Q: A proline sits in a loop just past a strand bearing tyrosine and methionine, marking a site on the ribonuclease P protein component from Alphaproteobacteria.

The target sequence is: MTGLETIPKRRDFVLVSTHGRRYAMPGLVLQMRDRGDDAGARLGITASKKIGNAVARNRAKRRLRAVADEYLACHGQPGHDYVLIARYNTNSLEWSALADSLNIALNKVQNTAASDQTATSAKNHRKTDGQKDHSA

The starting minibinder, 81 residues long, is: DSEEEMMELIMLLIEALKSGDIEKAEYVLGELMNAYWDIEDEEVDKYILQIVKAFMKGDYDKAIKVLTKLYEYLKKKLEQQ

Folding the sequences together gives this model.
Amino acid sequence: MTGLETIPKRRDFVLVSTHGRRYAMPGLVLQMRDRGDDAGARLGITASKKIGNAVARNRAKRRLRAVADEYLACHGQPGHDYVLIARYNTNSLEWSALADSLNIALNKVQNTAASDQTATSAKNHRKTDGQKDHSA
Amino acid sequence: DSEEEMMELIMLLIEALKSGDIEKAEYVLGELMNAYWDIEDEEVDKYILQIVKAFMKGDYDKAIKVLTKLYEYLKKKLEQQ
């Protein structure tokens, strides 16, 4: 039995990305959004473009689903959407480190302590405009 | 540059930890983790995991030690570019 339903729509992924909390760890990024209801927790999985080819991305998604089934299914909060994003090293990181990353990230996004204060979101968008080449 | 931003945040984080301002340290750690998002470096990954684990245990002396190592690693990495 999984306590985690699948996030059904792209719009819901966007809401998690834009209105949720997030935390990056080695091997994964976890995002979480409170939907404001009491339905079951839901999970979405995406892969970073930097992982590699389709085989590598699919393997990364399988690894993230496996760790989520073990740790997030038991600890996910009702009424919340979770998104796991694969990173360049999701496939190479040792299982214990990947599990540590998920458990830490889950603790961080679910904790309502002082780290939940306000100002965090305002800064995150010092845009990466400089990443583009001024070509041609 | 993400590495340069991380180096600045590491200095602020060490300063907050040494002054005992744990609330500020938690805030700066969050900013450091945001800058870390773009980093693809296995050595940085190892340091990050150690740092966050140290924070969760309240072992701030260890956090400062590992932060210092990460700072020096990034400094050398940028000097070689």

How should I read the effects of mutating this binder?

A: Every structure and binding effect here is computed, not measured. Each mutant is compared with the template, the best design so far.

Q: Does M56Q, in helix 3, make a better or a worse binder?

A: A worse one, by prediction. Methionine rests against target I104 and N107, whereas the more polar glutamine keeps only I104.

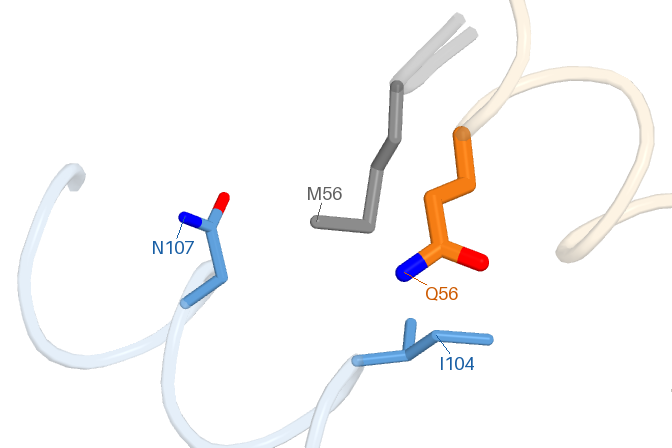
M56Q beside target I104 and N107, with the old side chain gray, the new one orange and target residues blue. Each close-up shows one of several predicted models, with close polar atoms joined by dashes; the description keeps to bonds found in a majority of the models.

Q: Following I48M, also in helix 3, how does binding compare?

A: It is predicted to be weaker. Isoleucine only grazes target P26, and the flexible methionine finds no lasting contact.

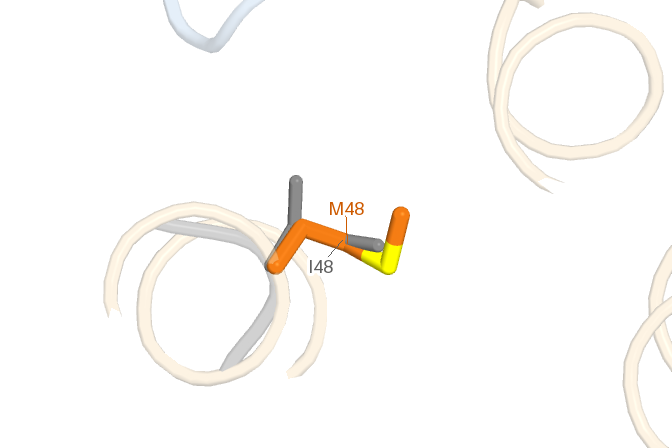
I48M, with the old binder overlaid on the new pose and no target residue close enough to draw.

Q: True or false: M56V would outperform the template.

A: False, they are expected to tie. Valine loses target N107 and merely brushes I104, so glutamine's setback may reflect polarity more than lost packing.

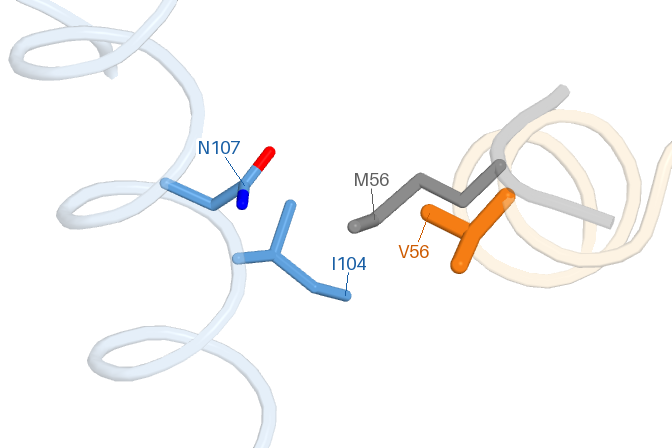
M56V beside target I104 and N107.

Q: What do Y36N in helix 2 and E40K in the following loop do to affinity?

A: They lower predicted affinity. Asparagine gives up tyrosine's packing against target A24, M25, P26 and R87, and its hydrogen bond to R87. Lysine still touches target Y88 but loses the salt bridge to K50. Either mutation could be responsible.

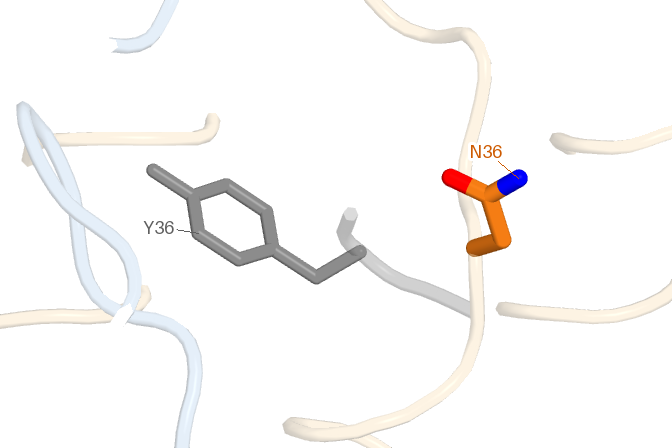
Y36N, with the old binder overlaid on the new pose and no target residue within drawing range.

Q: Does M33S, in helix 2, raise, lower or preserve binding?

A: It raises predicted binding and becomes the template. Serine keeps methionine's contact with target Y23 and adds a hydrogen bond to the A24 backbone. A small hydroxyl plausibly suits this strand.

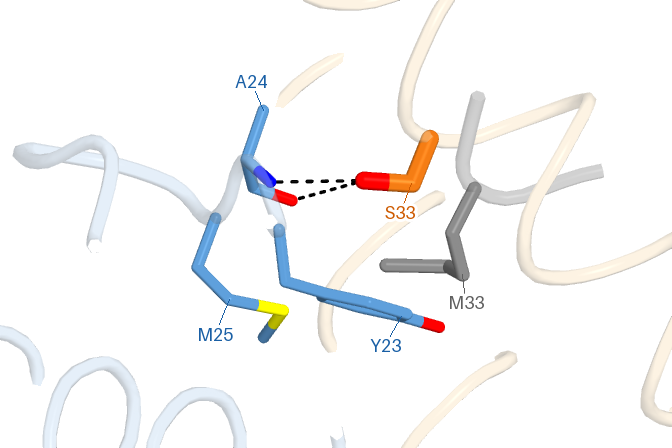
M33S beside target Y23, A24 and M25.

Q: Is the binder better or worse with L12A in helix 1 and E31D in helix 2?

A: Neither, it is modelled as comparable, and the template stays. These positions make no steady target contact before or after.

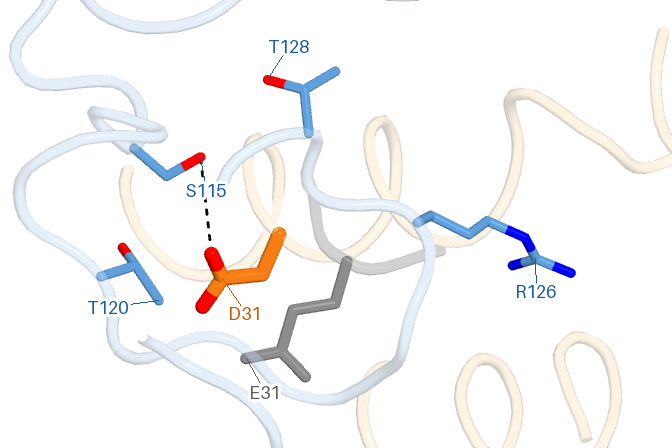
E31D with target S115, T120, R126 and T128.

Q: After E42D, in helix 3, how does the mutant compare?

A: Predicted binding is similar. Aspartate keeps the backbone hydrogen bond to target Y88 and adds a side-chain bond. Binder D45 gains a salt bridge to target R87, but lost packing elsewhere, against target Y88 and D100, may offset this.

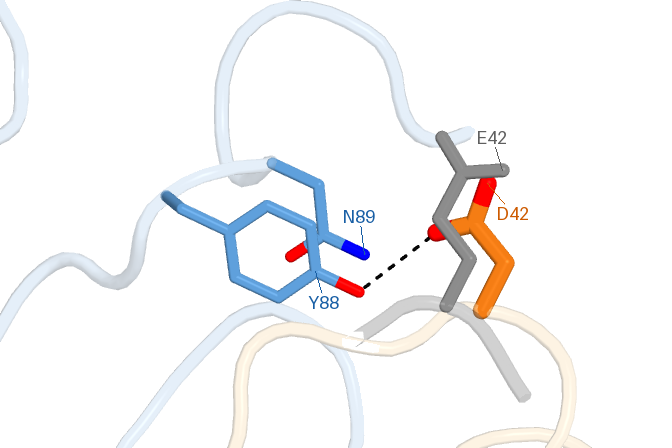
E42D beside target Y88 and N89.

Q: True or false: V52I, in helix 3, would beat the template.

A: False, it is expected to underperform. The larger isoleucine keeps target M25 but trades I104 for Y23, and binder K53 stops packing against target D100.

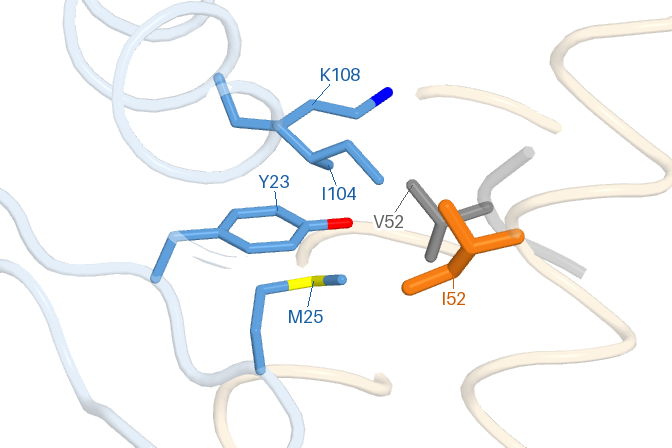
V52I among target Y23, M25, I104 and K108.

Q: What do Y36F and V52H together do to affinity?

A: They raise computed affinity, and both enter the template. Phenylalanine retains tyrosine's packing but loses its hydrogen bonds to target R87, which now forms a salt bridge with binder D45. Histidine keeps valine's contacts with target M25 and I104 while adding packing and a hydrogen bond to Y23. Its polar ring may supply what isoleucine cannot, though neither mutation is tested alone.

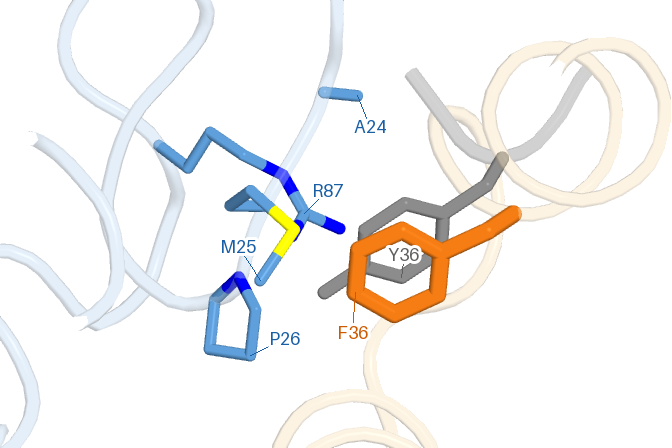
Y36F beside target A24, M25, P26 and R87.

Q: Does V28F, in helix 2, raise, lower or preserve binding?

A: It preserves predicted binding and is not kept. Neither valine nor the larger ring steadily reaches the target.

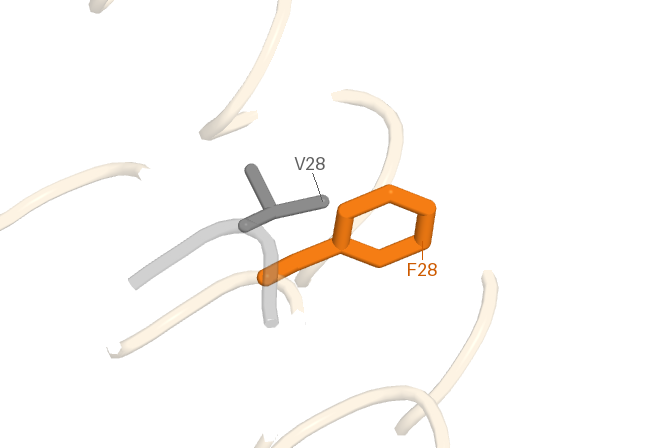
V28F, with no target residue near enough to draw.

Q: Does G30N, in the same helix, make a better or worse binder?

A: Neither, by prediction, so the template stands. Glycine skims target Y23, while asparagine packs against it and hydrogen-bonds to K108. Binder D45 loses its salt bridge to target R87, perhaps cancelling the gains.

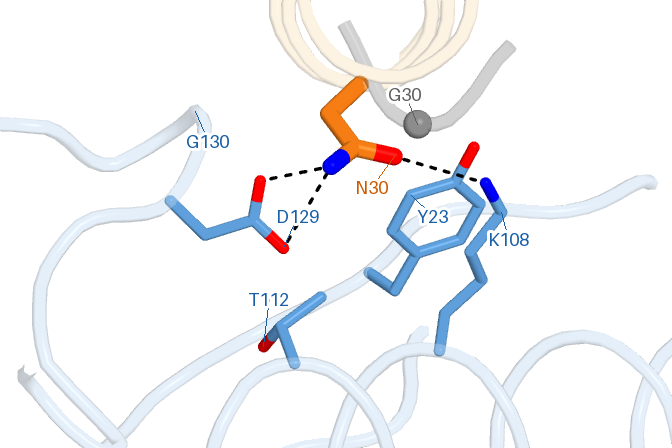
G30N with target residues including Y23, K108 and T112.

Q: Following D45S, in helix 3, how does binding compare?

A: It is modelled as weaker. Serine retains packing with target P26 and a hydrogen bond to Y88, but loses Y88 packing, the N89 hydrogen bond and the R87 salt bridge. A carboxylate seems better able to span this target loop.

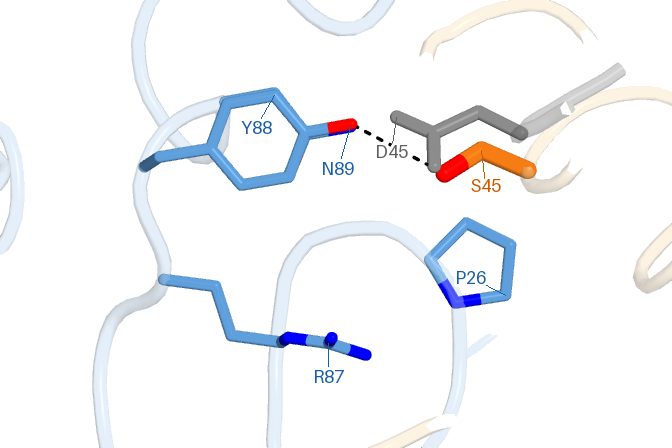
D45S beside target P26, R87, Y88 and N89.

Q: True or false: F36W would outperform the template.

A: False, it is predicted to bind far worse. Tryptophan touches target A24, M25, P26 and R87 just as phenylalanine does, so the contacts leave the drop unexplained. Its bulk may fit poorly.

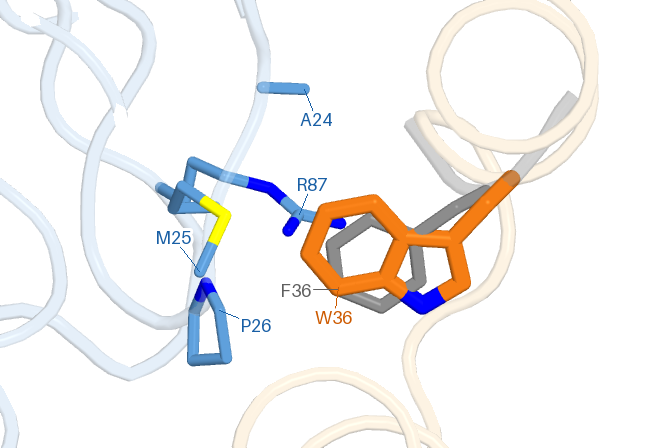
F36W beside target A24, M25, P26 and R87.

Q: What does E40K with I48Q do to affinity?

A: Expected affinity falls. Lysine again forfeits the salt bridge to target K50. Glutamine keeps target P26, adds M25 and hydrogen-bonds to the A24 backbone, while binder F36 loses its packing on those same residues. Glutamine may displace the ring, but its effect cannot be separated from the charge reversal.

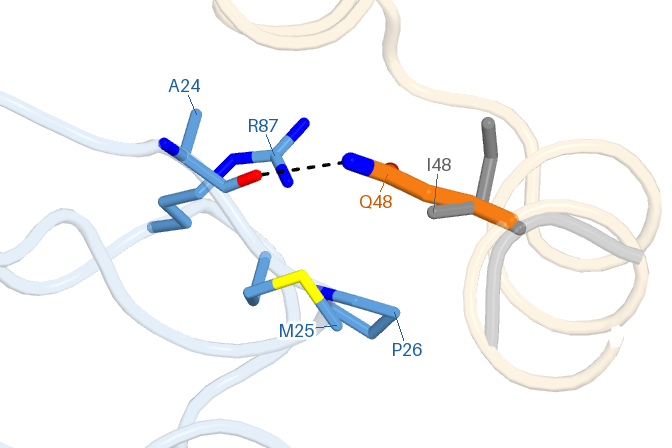
I48Q beside target A24, M25, P26 and R87.

Q: Does W37A, in helix 2, raise, lower or preserve binding?

A: It raises predicted binding and joins the template. Tryptophan's contacts with target R22, V29 and H134 disappear, as does binder D45's salt bridge, but binder A37 and F36 gain backbone hydrogen bonds to target R87. Removing bulk may let the helix end settle against that loop.

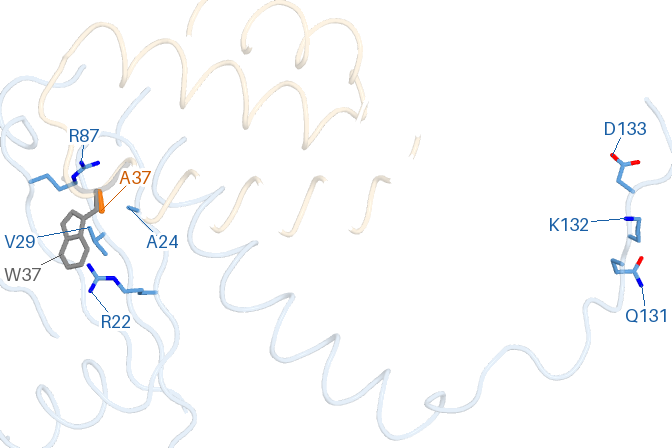
W37A with target residues including R22, V29 and R87.

Q: Is the F36E mutant a better or worse binder?

A: Worse, as modelled. Glutamate keeps the backbone hydrogen bond to target R87 and adds a salt bridge, but loses the ring's packing across A24, M25, P26 and R87. Charge apparently cannot replace that nonpolar cover.

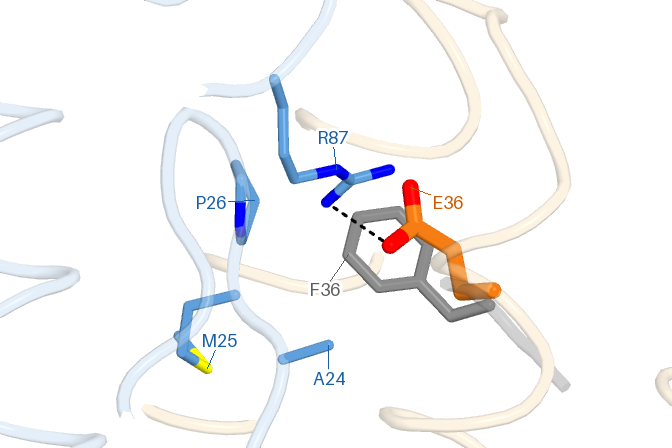
F36E beside target A24, M25, P26 and R87.

Q: After E26D, in helix 2, how does binding compare?

A: It is predicted to be comparable, and the template stays. Either acid forms a salt bridge with target K108, suggesting some latitude in length.

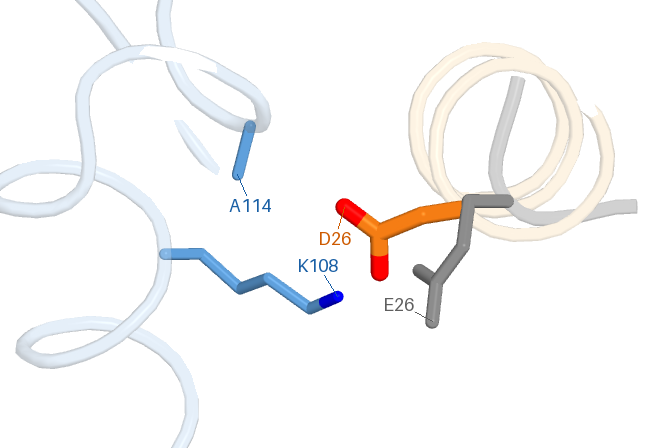
E26D with target K108 and A114.

Q: True or false: I39L in the loop with L49H in helix 3 would beat the template.

A: False, the pair is expected to underperform. Histidine keeps leucine's contact with target A97, adds P26, and hydrogen-bonds to S101 and the A97 backbone. However, binder positions 39 and 36 lose their backbone hydrogen bonds to target R87. That may outweigh the gains, though neither mutation can be blamed alone.

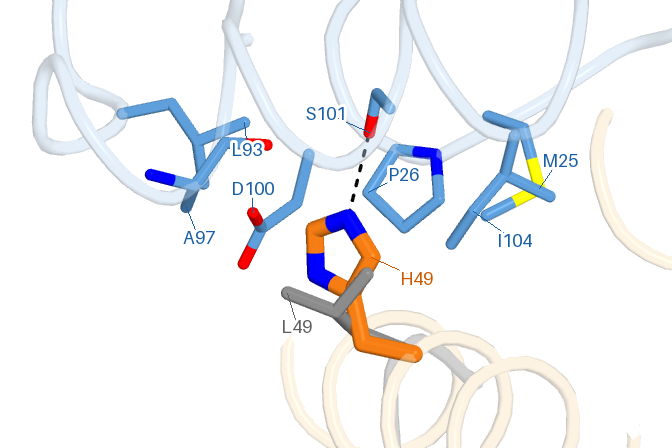
L49H with target residues including P26, A97 and S101.

Q: Which design is best overall?

A: The one carrying M33S, Y36F, W37A and V52H, predicted to bind far better than the start, with a confidently modelled interface.

Its sequence is: DSEEEMMELIMLLIEALKSGDIEKAEYVLGELSNAFADIEDEEVDKYILQIHKAFMKGDYDKAIKVLTKLYEYLKKKLEQQ

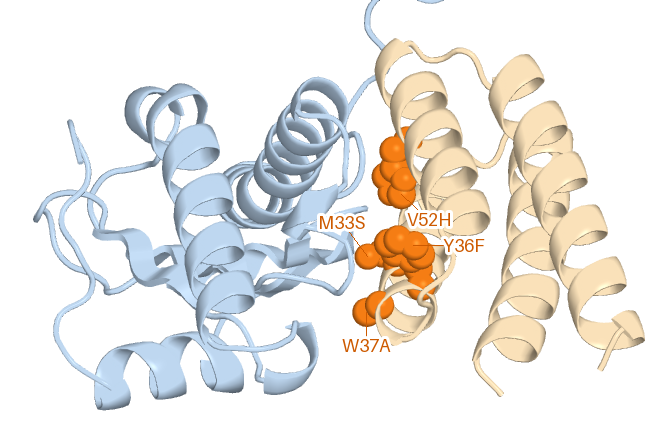
The final complex, with the target pale blue, the binder pale orange and side chains differing from the start as orange spheres.

Q: What does this target want from a binder?

A: Along the target's Y23 to P26 stretch, the predictions favor a small hydrogen-bonding serine at binder position 33, and phenylalanine at 36 paired with histidine at 52. They favor alanine at 37, with the binder backbone from 36 through 42 placed to hydrogen-bond to target R87 and Y88.

Binder D45 is best kept for target Y88 and N89. Around it, the favored design pairs binder E40 with target K50, an acid at 26 with target K108, and binder K53 with target D100, while nonpolar binder I48 and L49 cover target P26 and A97.

The predictions discourage tryptophan or glutamate at 36, serine at 45, methionine at 48, isoleucine at 52 and glutamine at 56. Lysine at 40 is suspect too, though it appears only alongside other mutations.